Interviewer: How does a helical binder grip a surface where exposed hydrophobic side chains lie among charges and backbone groups that need polar partners? That is the problem posed by small archaeal modifier protein 3 from Methanosarcinales.

The target sequence is: MATVTVKLFANLREQAGKAKIEADGHDLKEVLNWLIEKHDGLEELIFDSKGLHPFIHVMVNGISVKDKDGLETILNDGDEIALFPPVSGG

The starting minibinder, of 91 residues, is: SKMALIKKHLKKIAKVLKKAKAAHPGDKEVENAIKVFKYASKVALYTGKPSAIKLIIKIMKQMLADKGEEPIKLLKKIKKDHVKEDKELNQ

In silico complex, binder last:
Amino acid sequence: MATVTVKLFANLREQAGKAKIEADGHDLKEVLNWLIEKHDGLEELIFDSKGLHPFIHVMVNGISVKDKDGLETILNDGDEIALFPPVSGG
Amino acid sequence: SKMALIKKHLKKIAKVLKKAKAAHPGDKEVENAIKVFKYASKVALYTGKPSAIKLIIKIMKQMLADKGEEPIKLLKKIKKDHVKEDKELNQ
Repeated sequence: MATVTVKLFANLREQAGKAKIEADGHDLKEVLNWLIEKHDGLEELIFDSKGLHPFIHVMVNGISVKDKDGLETILNDGDEIALFPPVSGG
Repeated sequence: SKMALIKKHLKKIAKVLKKAKAAHPGDKEVENAIKVFKYASKVALYTGKPSAIKLIIKIMKQMLADKGEEPIKLLKKIKKDHVKEDKELNQ
């Protein structure tokens, strides 16, 4: 269980009404599930019927989760998650 | 064409990021902005939607918000030109 900072950009920031949110979780999946539970409207922007939206981009401490373990990426206290919406349709 | 417009403005945004990198060598936020831009450019080219340029610029402005006024000013101009030129293509 780690305490992390989630940075939101573009329409994610607008939907949440915040640029930064503190969250707790063992891995990225837990943090994202917590995030969408607490903030109405984010789920549709982050996930589709198959999981993470295919054009969503997530970085942990400046490293894309595609270069890590994806949703299973383990988090540490003080980690910074940057979450960017799909660029496909602004 | 819409694809030509997207490519044109992606090139201009890339030049802004190159200048920001030169002005802030080793800056992690500038390096991250470049990584995000490279990913977002691929998606914009894949989808062919001019609206992607406005979203990319919004993200770049947010990531470069405290890296001087020049990148913000240049990104605002690119957005203005893009919106105008995209509107002209729809006529």

Designer: Every structure and outcome here reflects a computational prediction, with nothing measured at the bench. The binder initially uses helices 2 and 3 to cover target residues including F9, F55, M59, F84 and V87. Each variant is built on the running best and compared with it.

Interviewer: What comes of Y to R at position 46 with I to L at position 56?

Designer: Computed binding goes down sharply. Binder Y46 originally rests against target F55, and binder I56 against target V87. The variant has no reliable placement, so either the lost ring or the altered branching could be responsible.

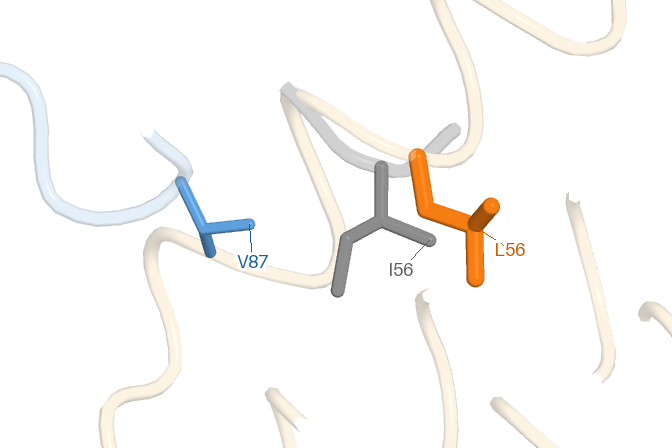
I to L at binder position 56 beside target V87, with the old side chain gray, the new one orange and the target blue. Each close-up shows one of several predicted models, with close polar atoms joined by dashes; some don't hold up in repeat predictions, and the text doesn't count them.

Interviewer: And E to Q at position 29 with Y to L at position 39?

Designer: This variant underperforms badly in silico, and its pose is uncertain. Glutamine lacks the charge for binder E29's salt bridge to target K7. Leucine cannot reproduce binder Y39's hydrogen bonds to target K66 and the F55 backbone.

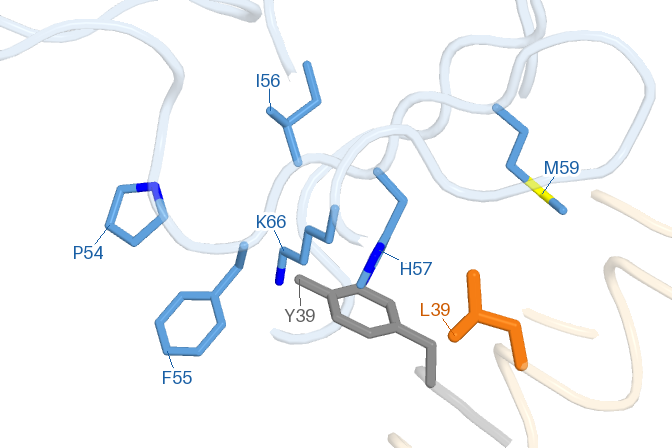
Y to L at binder position 39, near target F55, H57 and K66.

Interviewer: What about V to I at position 36 and A to I at position 52?

Designer: Computed binding falls a long way. Binder V36 sits against target F84, while binder A52 grazes target V87. Extra bulk may crowd the interface, though no dependable structure confirms it.

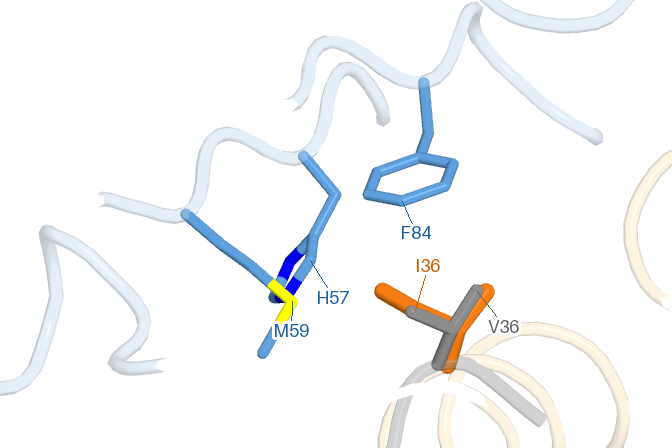
V to I at binder position 36, with target H57, M59 and F84.

Interviewer: How does K to R at position 35 fare with Q to F at position 62?

Designer: It underperforms heavily in silico, without a settled pose. Binder K35 lies on target M59 and hydrogen-bonds to the G62 backbone. Binder Q62 lies on target F9 and R13 and bonds to the A10 backbone, a polar role that phenylalanine's side chain cannot fill. Either replacement could be costly.

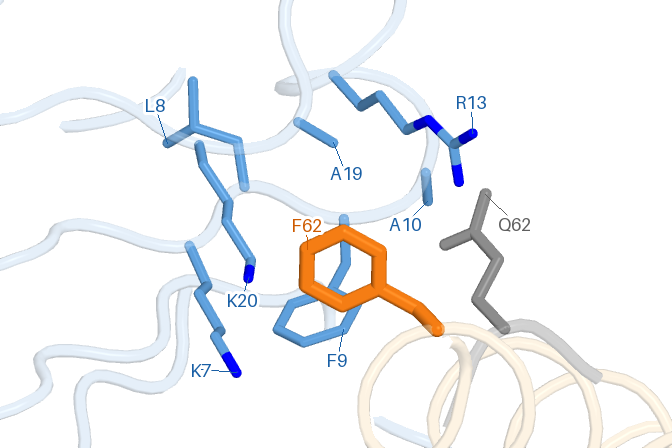
Q to F at binder position 62, near target F9, A10 and R13.

Interviewer: And M to F at position 63 alone?

Designer: Computed binding drops steeply. Binder M63 nestles against target F9 and F84. The variant cannot be placed with confidence, but a flexible methionine plausibly fits those rings in a way that a rigid ring cannot.

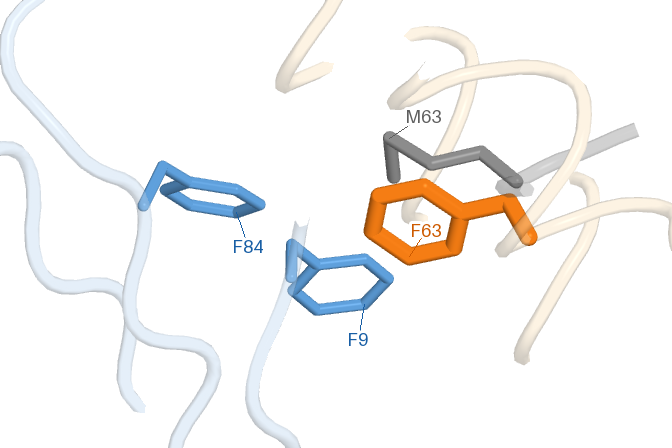
M to F at binder position 63, beside target F9 and F84.

Interviewer: What follows from A to L at position 40 with E to D at position 69?

Designer: The pair underperforms in silico. Binder A40 touches target V87, whereas binder E69, in helix 4, has no lasting target contact. Leucine may fit poorly, but the pose is unclear and the effects are inseparable.

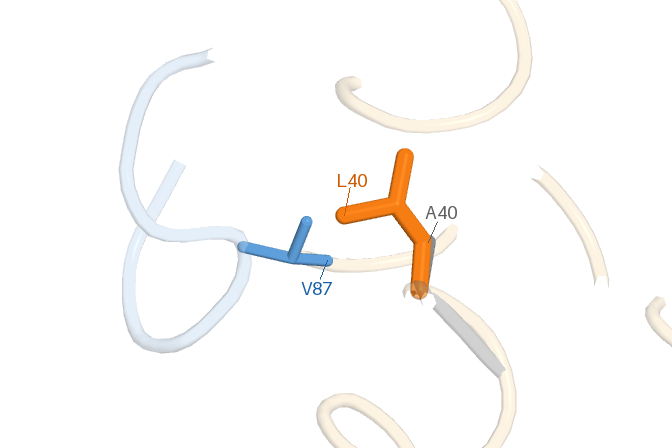
A to L at binder position 40 near target V87, overlaid on the earlier design's pose.

Interviewer: What does Y to S at position 39 do?

Designer: Computed binding goes down, and no convincing pose emerges. Serine removes the ring that lies against target H57 and is probably too short to reach tyrosine's hydrogen-bond partners.

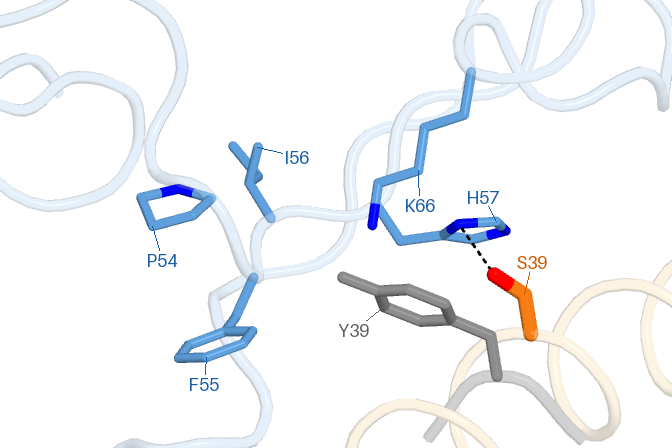
Y to S at binder position 39, with target F55, H57 and K66.

Interviewer: Suppose N to D at position 32 accompanies Y to L at position 39?

Designer: That underperforms by a wide margin in silico. Binder N32, which touches target M59, becomes charged, while the binder's ring beside target H57 disappears. With the new geometry unresolved, neither takes sole blame.

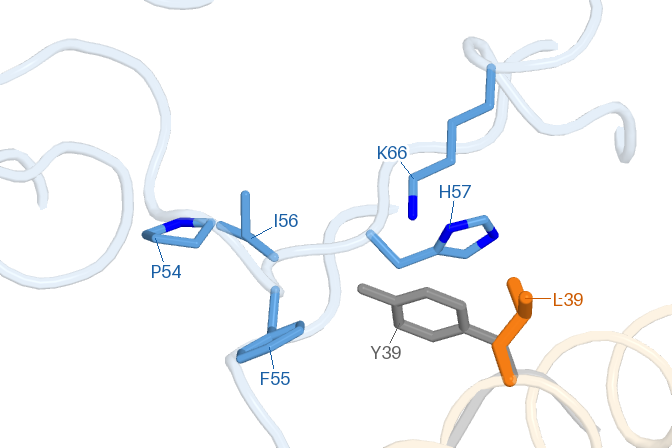
Y to L at binder position 39, beside target F55, I56 and H57.

Interviewer: And K to M at position 35 with Y to Q at position 39?

Designer: Computed binding declines. Methionine might still cover target M59, but lacks lysine's amine for bonding to the G62 backbone. Glutamine offers target H57 no ring. Both are inferences, since the placement is doubtful.

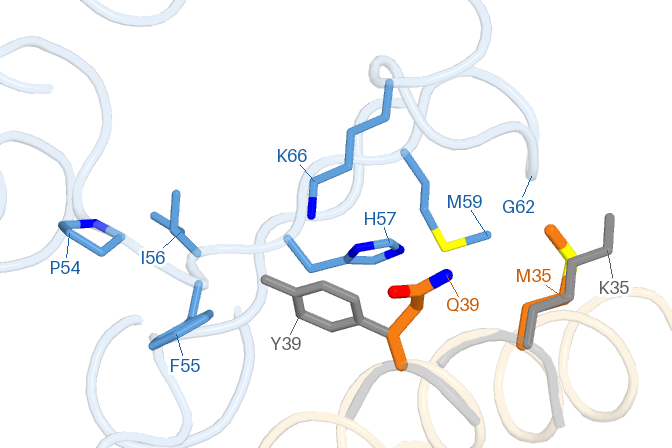
Y to Q at binder position 39 and K to M at position 35, near target H57, M59 and G62.

Interviewer: How about V to Y at position 43 with A to F at position 52?

Designer: In silico, it underperforms severely and finds no stable placement. Binder V43 fits against target F55, V87 and S88, with binder A52 also near V87. Large rings may not fit beside these loops.

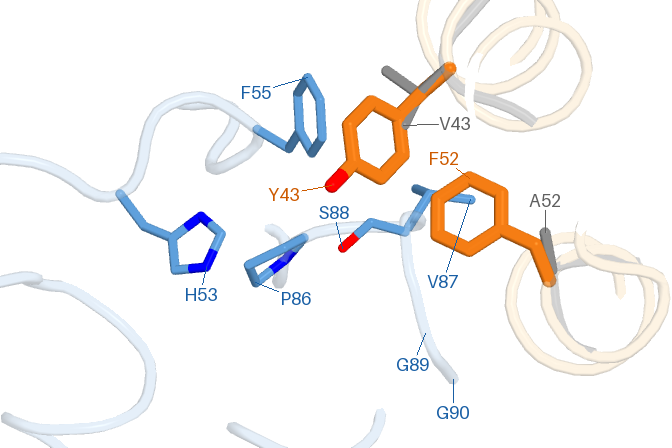
V to Y at binder position 43 and A to F at position 52, overlaid on the earlier pose near target F55, V87 and S88.

Interviewer: What does Y to F at position 39 do?

Designer: Computed binding goes up, and this variant replaces the starting design as the running best. The hydrogen bonds to target K66 and the F55 backbone are gone, and the ring now lies against target F55, I56 and H57. The ring seems to be the useful part; the hydroxyl may not repay the cost of shedding water.

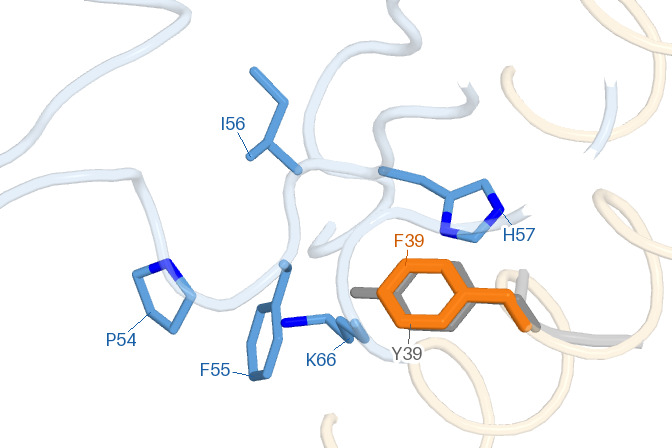
Y to F at binder position 39, with target F55, I56, H57 and K66.

Interviewer: And A to W at position 40 with Q to Y at position 62?

Designer: Computed binding plunges, leaving no trustworthy pose. Bulky rings replace a methyl group beside target V87 and an amide bonded to the target's A10 backbone. Crowding at either site is plausible.

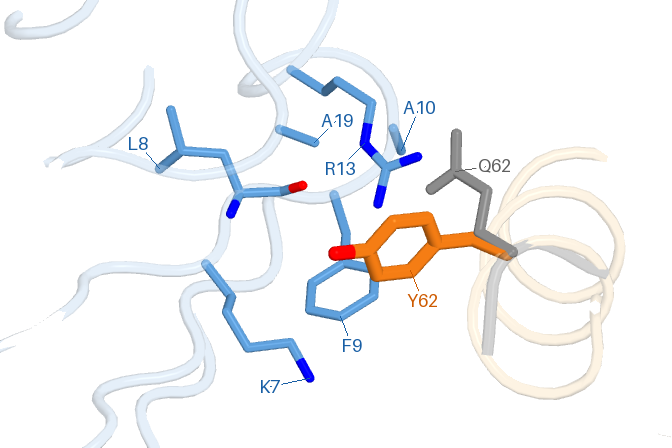
Q to Y at binder position 62, overlaid on the earlier pose near target F9, A10 and R13.

Interviewer: What about F to L at position 39 with Q to E at position 62?

Designer: It underperforms the running best in silico. Binder L39 keeps target H57 but loses F55 and I56, and binder T47 also loses target F55. Binder E62 preserves glutamine's contacts, so thinner packing around position 39 is the likelier cause.

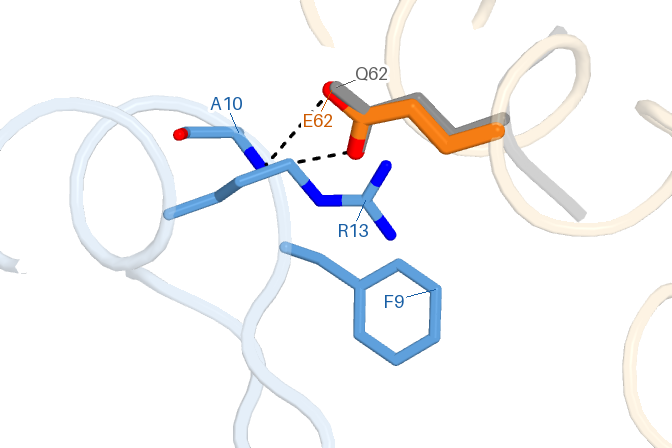
Q to E at binder position 62, beside target F9, A10 and R13.

Interviewer: How does F to T at position 39 fare with I to F at position 59?

Designer: Computed binding goes far down. Threonine removes the ring against target F55, I56 and H57, while phenylalanine adds bulk where binder I59 meets target F84. The resulting contacts are too uncertain to interpret.

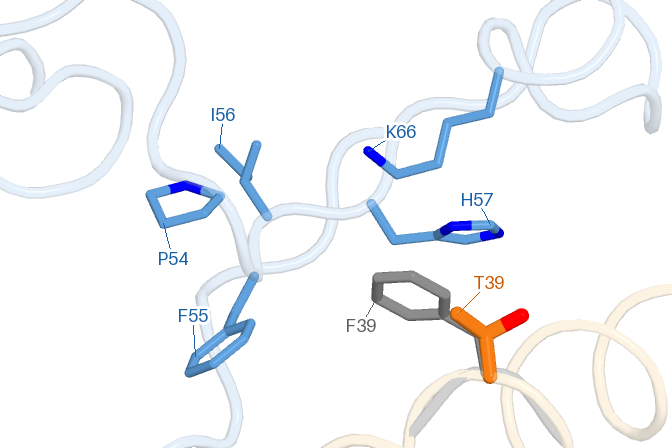
F to T at binder position 39, overlaid on the earlier pose near target F55, I56 and H57.

Interviewer: And A to Q at position 40 with Q to E at position 62?

Designer: This variant outperforms in silico, so both replacements carry forward. Binder Q40 trades alanine's contact with target V87 for glancing contacts with H57, F84 and P85. Target V87 now meets binder A52 and loses binder V43 and I56, while binder T47 leaves target S88. Binder E62 keeps its contacts with target F9, R13 and the A10 backbone. Its charge may suit R13, although no salt bridge appears and neither replacement is isolated.

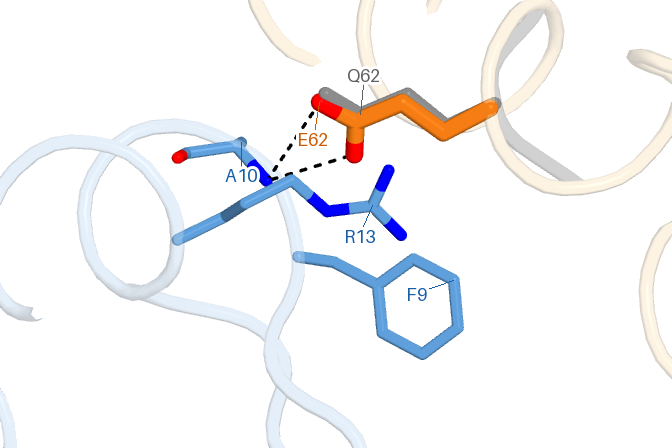
Q to E at binder position 62, with target F9, A10 and R13.

Interviewer: What comes of K to L at position 35 with E to S at position 62?

Designer: Computed binding falls sharply, and the pose becomes unreliable. Leucine cannot make lysine's bond to the target's G62 backbone, and serine is probably too short to span target F9, R13 and A10.

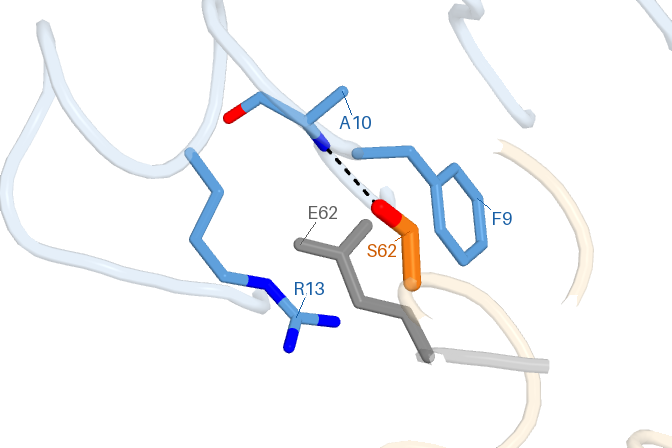
E to S at binder position 62, near target F9, A10 and R13.

Interviewer: How about K to P at position 11 with N to D at position 32?

Designer: Computed binding rises, making this the running best. Binder position 11, in helix 1, has no persistent target contact before or after. Binder N32 skims target M59 and G62, D32 skims only G62, and binder V36 gains contact with M59. These small shifts do not clearly explain the gain, especially as proline usually disrupts helices.

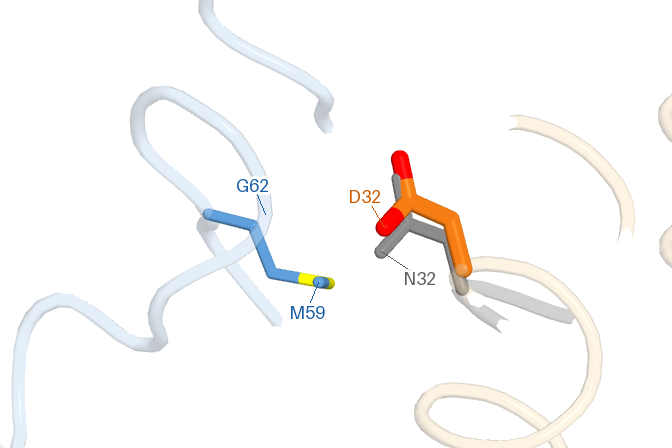
N to D at binder position 32, beside target M59 and G62.

Interviewer: And F to S at position 39 with E to Q at position 62?

Designer: It underperforms greatly in silico. Binder S39 hydrogen-bonds to target H57 in place of ring packing, while binder Q62 retains glutamate's contacts. Binder K35 loses its bond to the target's G62 backbone. A new salt bridge from binder K28 to target E80 apparently cannot compensate.

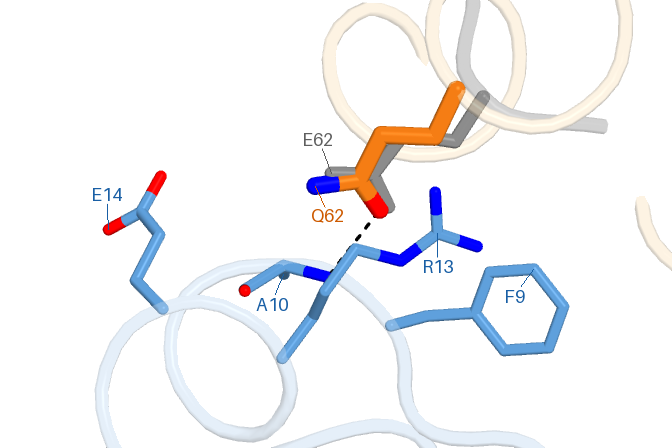
E to Q at binder position 62, with target F9, A10, R13 and E14.

Interviewer: What about F to Y at position 39 with K to L at position 49?

Designer: Computed binding goes down steeply, with no clear pose. The hydroxyl returns to the ring beside target H57. Binder K49, in a loop, touches target G89 and hydrogen-bonds to its backbone, a bond that leucine's side chain cannot make. Both replacements may contribute.

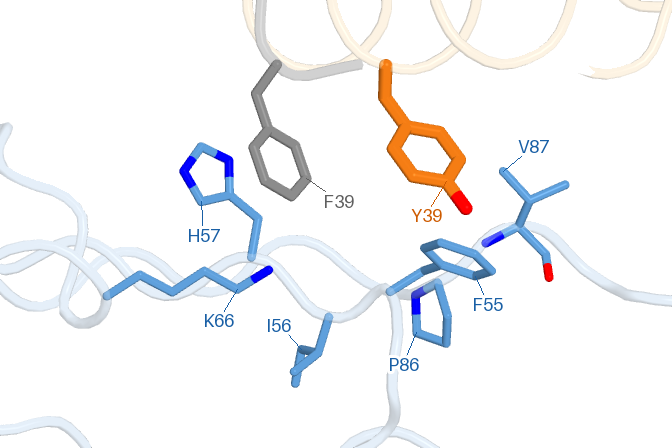
F to Y at binder position 39, overlaid on the earlier pose near target F55, H57 and K66.

Interviewer: Which design comes out best overall?

Designer: The one carrying K to P at position 11, N to D at position 32, Y to F at position 39, A to Q at position 40 and Q to E at position 62. It far outperforms the start in silico, with a confidently predicted interface.

Its sequence is: SKMALIKKHLPKIAKVLKKAKAAHPGDKEVEDAIKVFKFQSKVALYTGKPSAIKLIIKIMKEMLADKGEEPIKLLKKIKKDHVKEDKELNQ

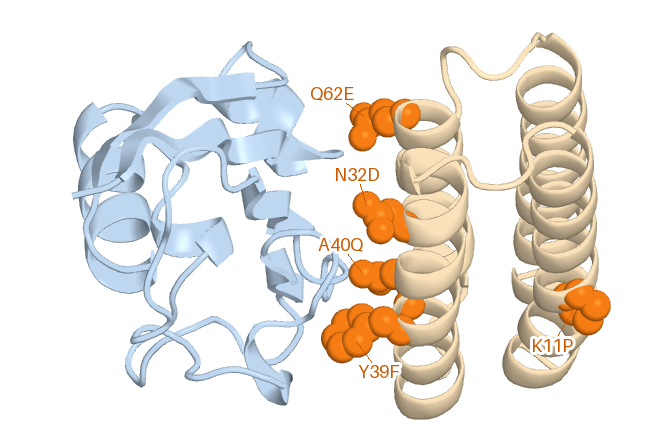
The whole final complex, with the target pale blue, the binder pale orange and side chains that differ from the start as orange spheres.

Interviewer: So what does this target want from a binder?

Designer: The predictions favor closely fitted hydrophobic packing. On binder helix 2, that means phenylalanine at 39 against target H57, the only gain traced to a single replacement. Binder V36 covers target M59 and F84, and binder V43, Y46 and T47 gather around target F55. On helix 3, binder A52 and L55 meet target V87, binder I59 meets target F84, and a flexible methionine at 63 fits target F9 and F84.

Around that patch, they favor long polar side chains that both pack and bond. Binder K35, K49 and E62 reach the target backbone at G62, G89 and A10 respectively, and binder K58 forms a salt bridge with target E14.

They disfavor nonaromatic residues at binder position 39 and phenylalanine at 63. More tentatively, because the evidence comes from paired replacements, they argue against large rings at 40, 43, 52, 59 or 62, and against giving up those hydrogen bonds to the backbone.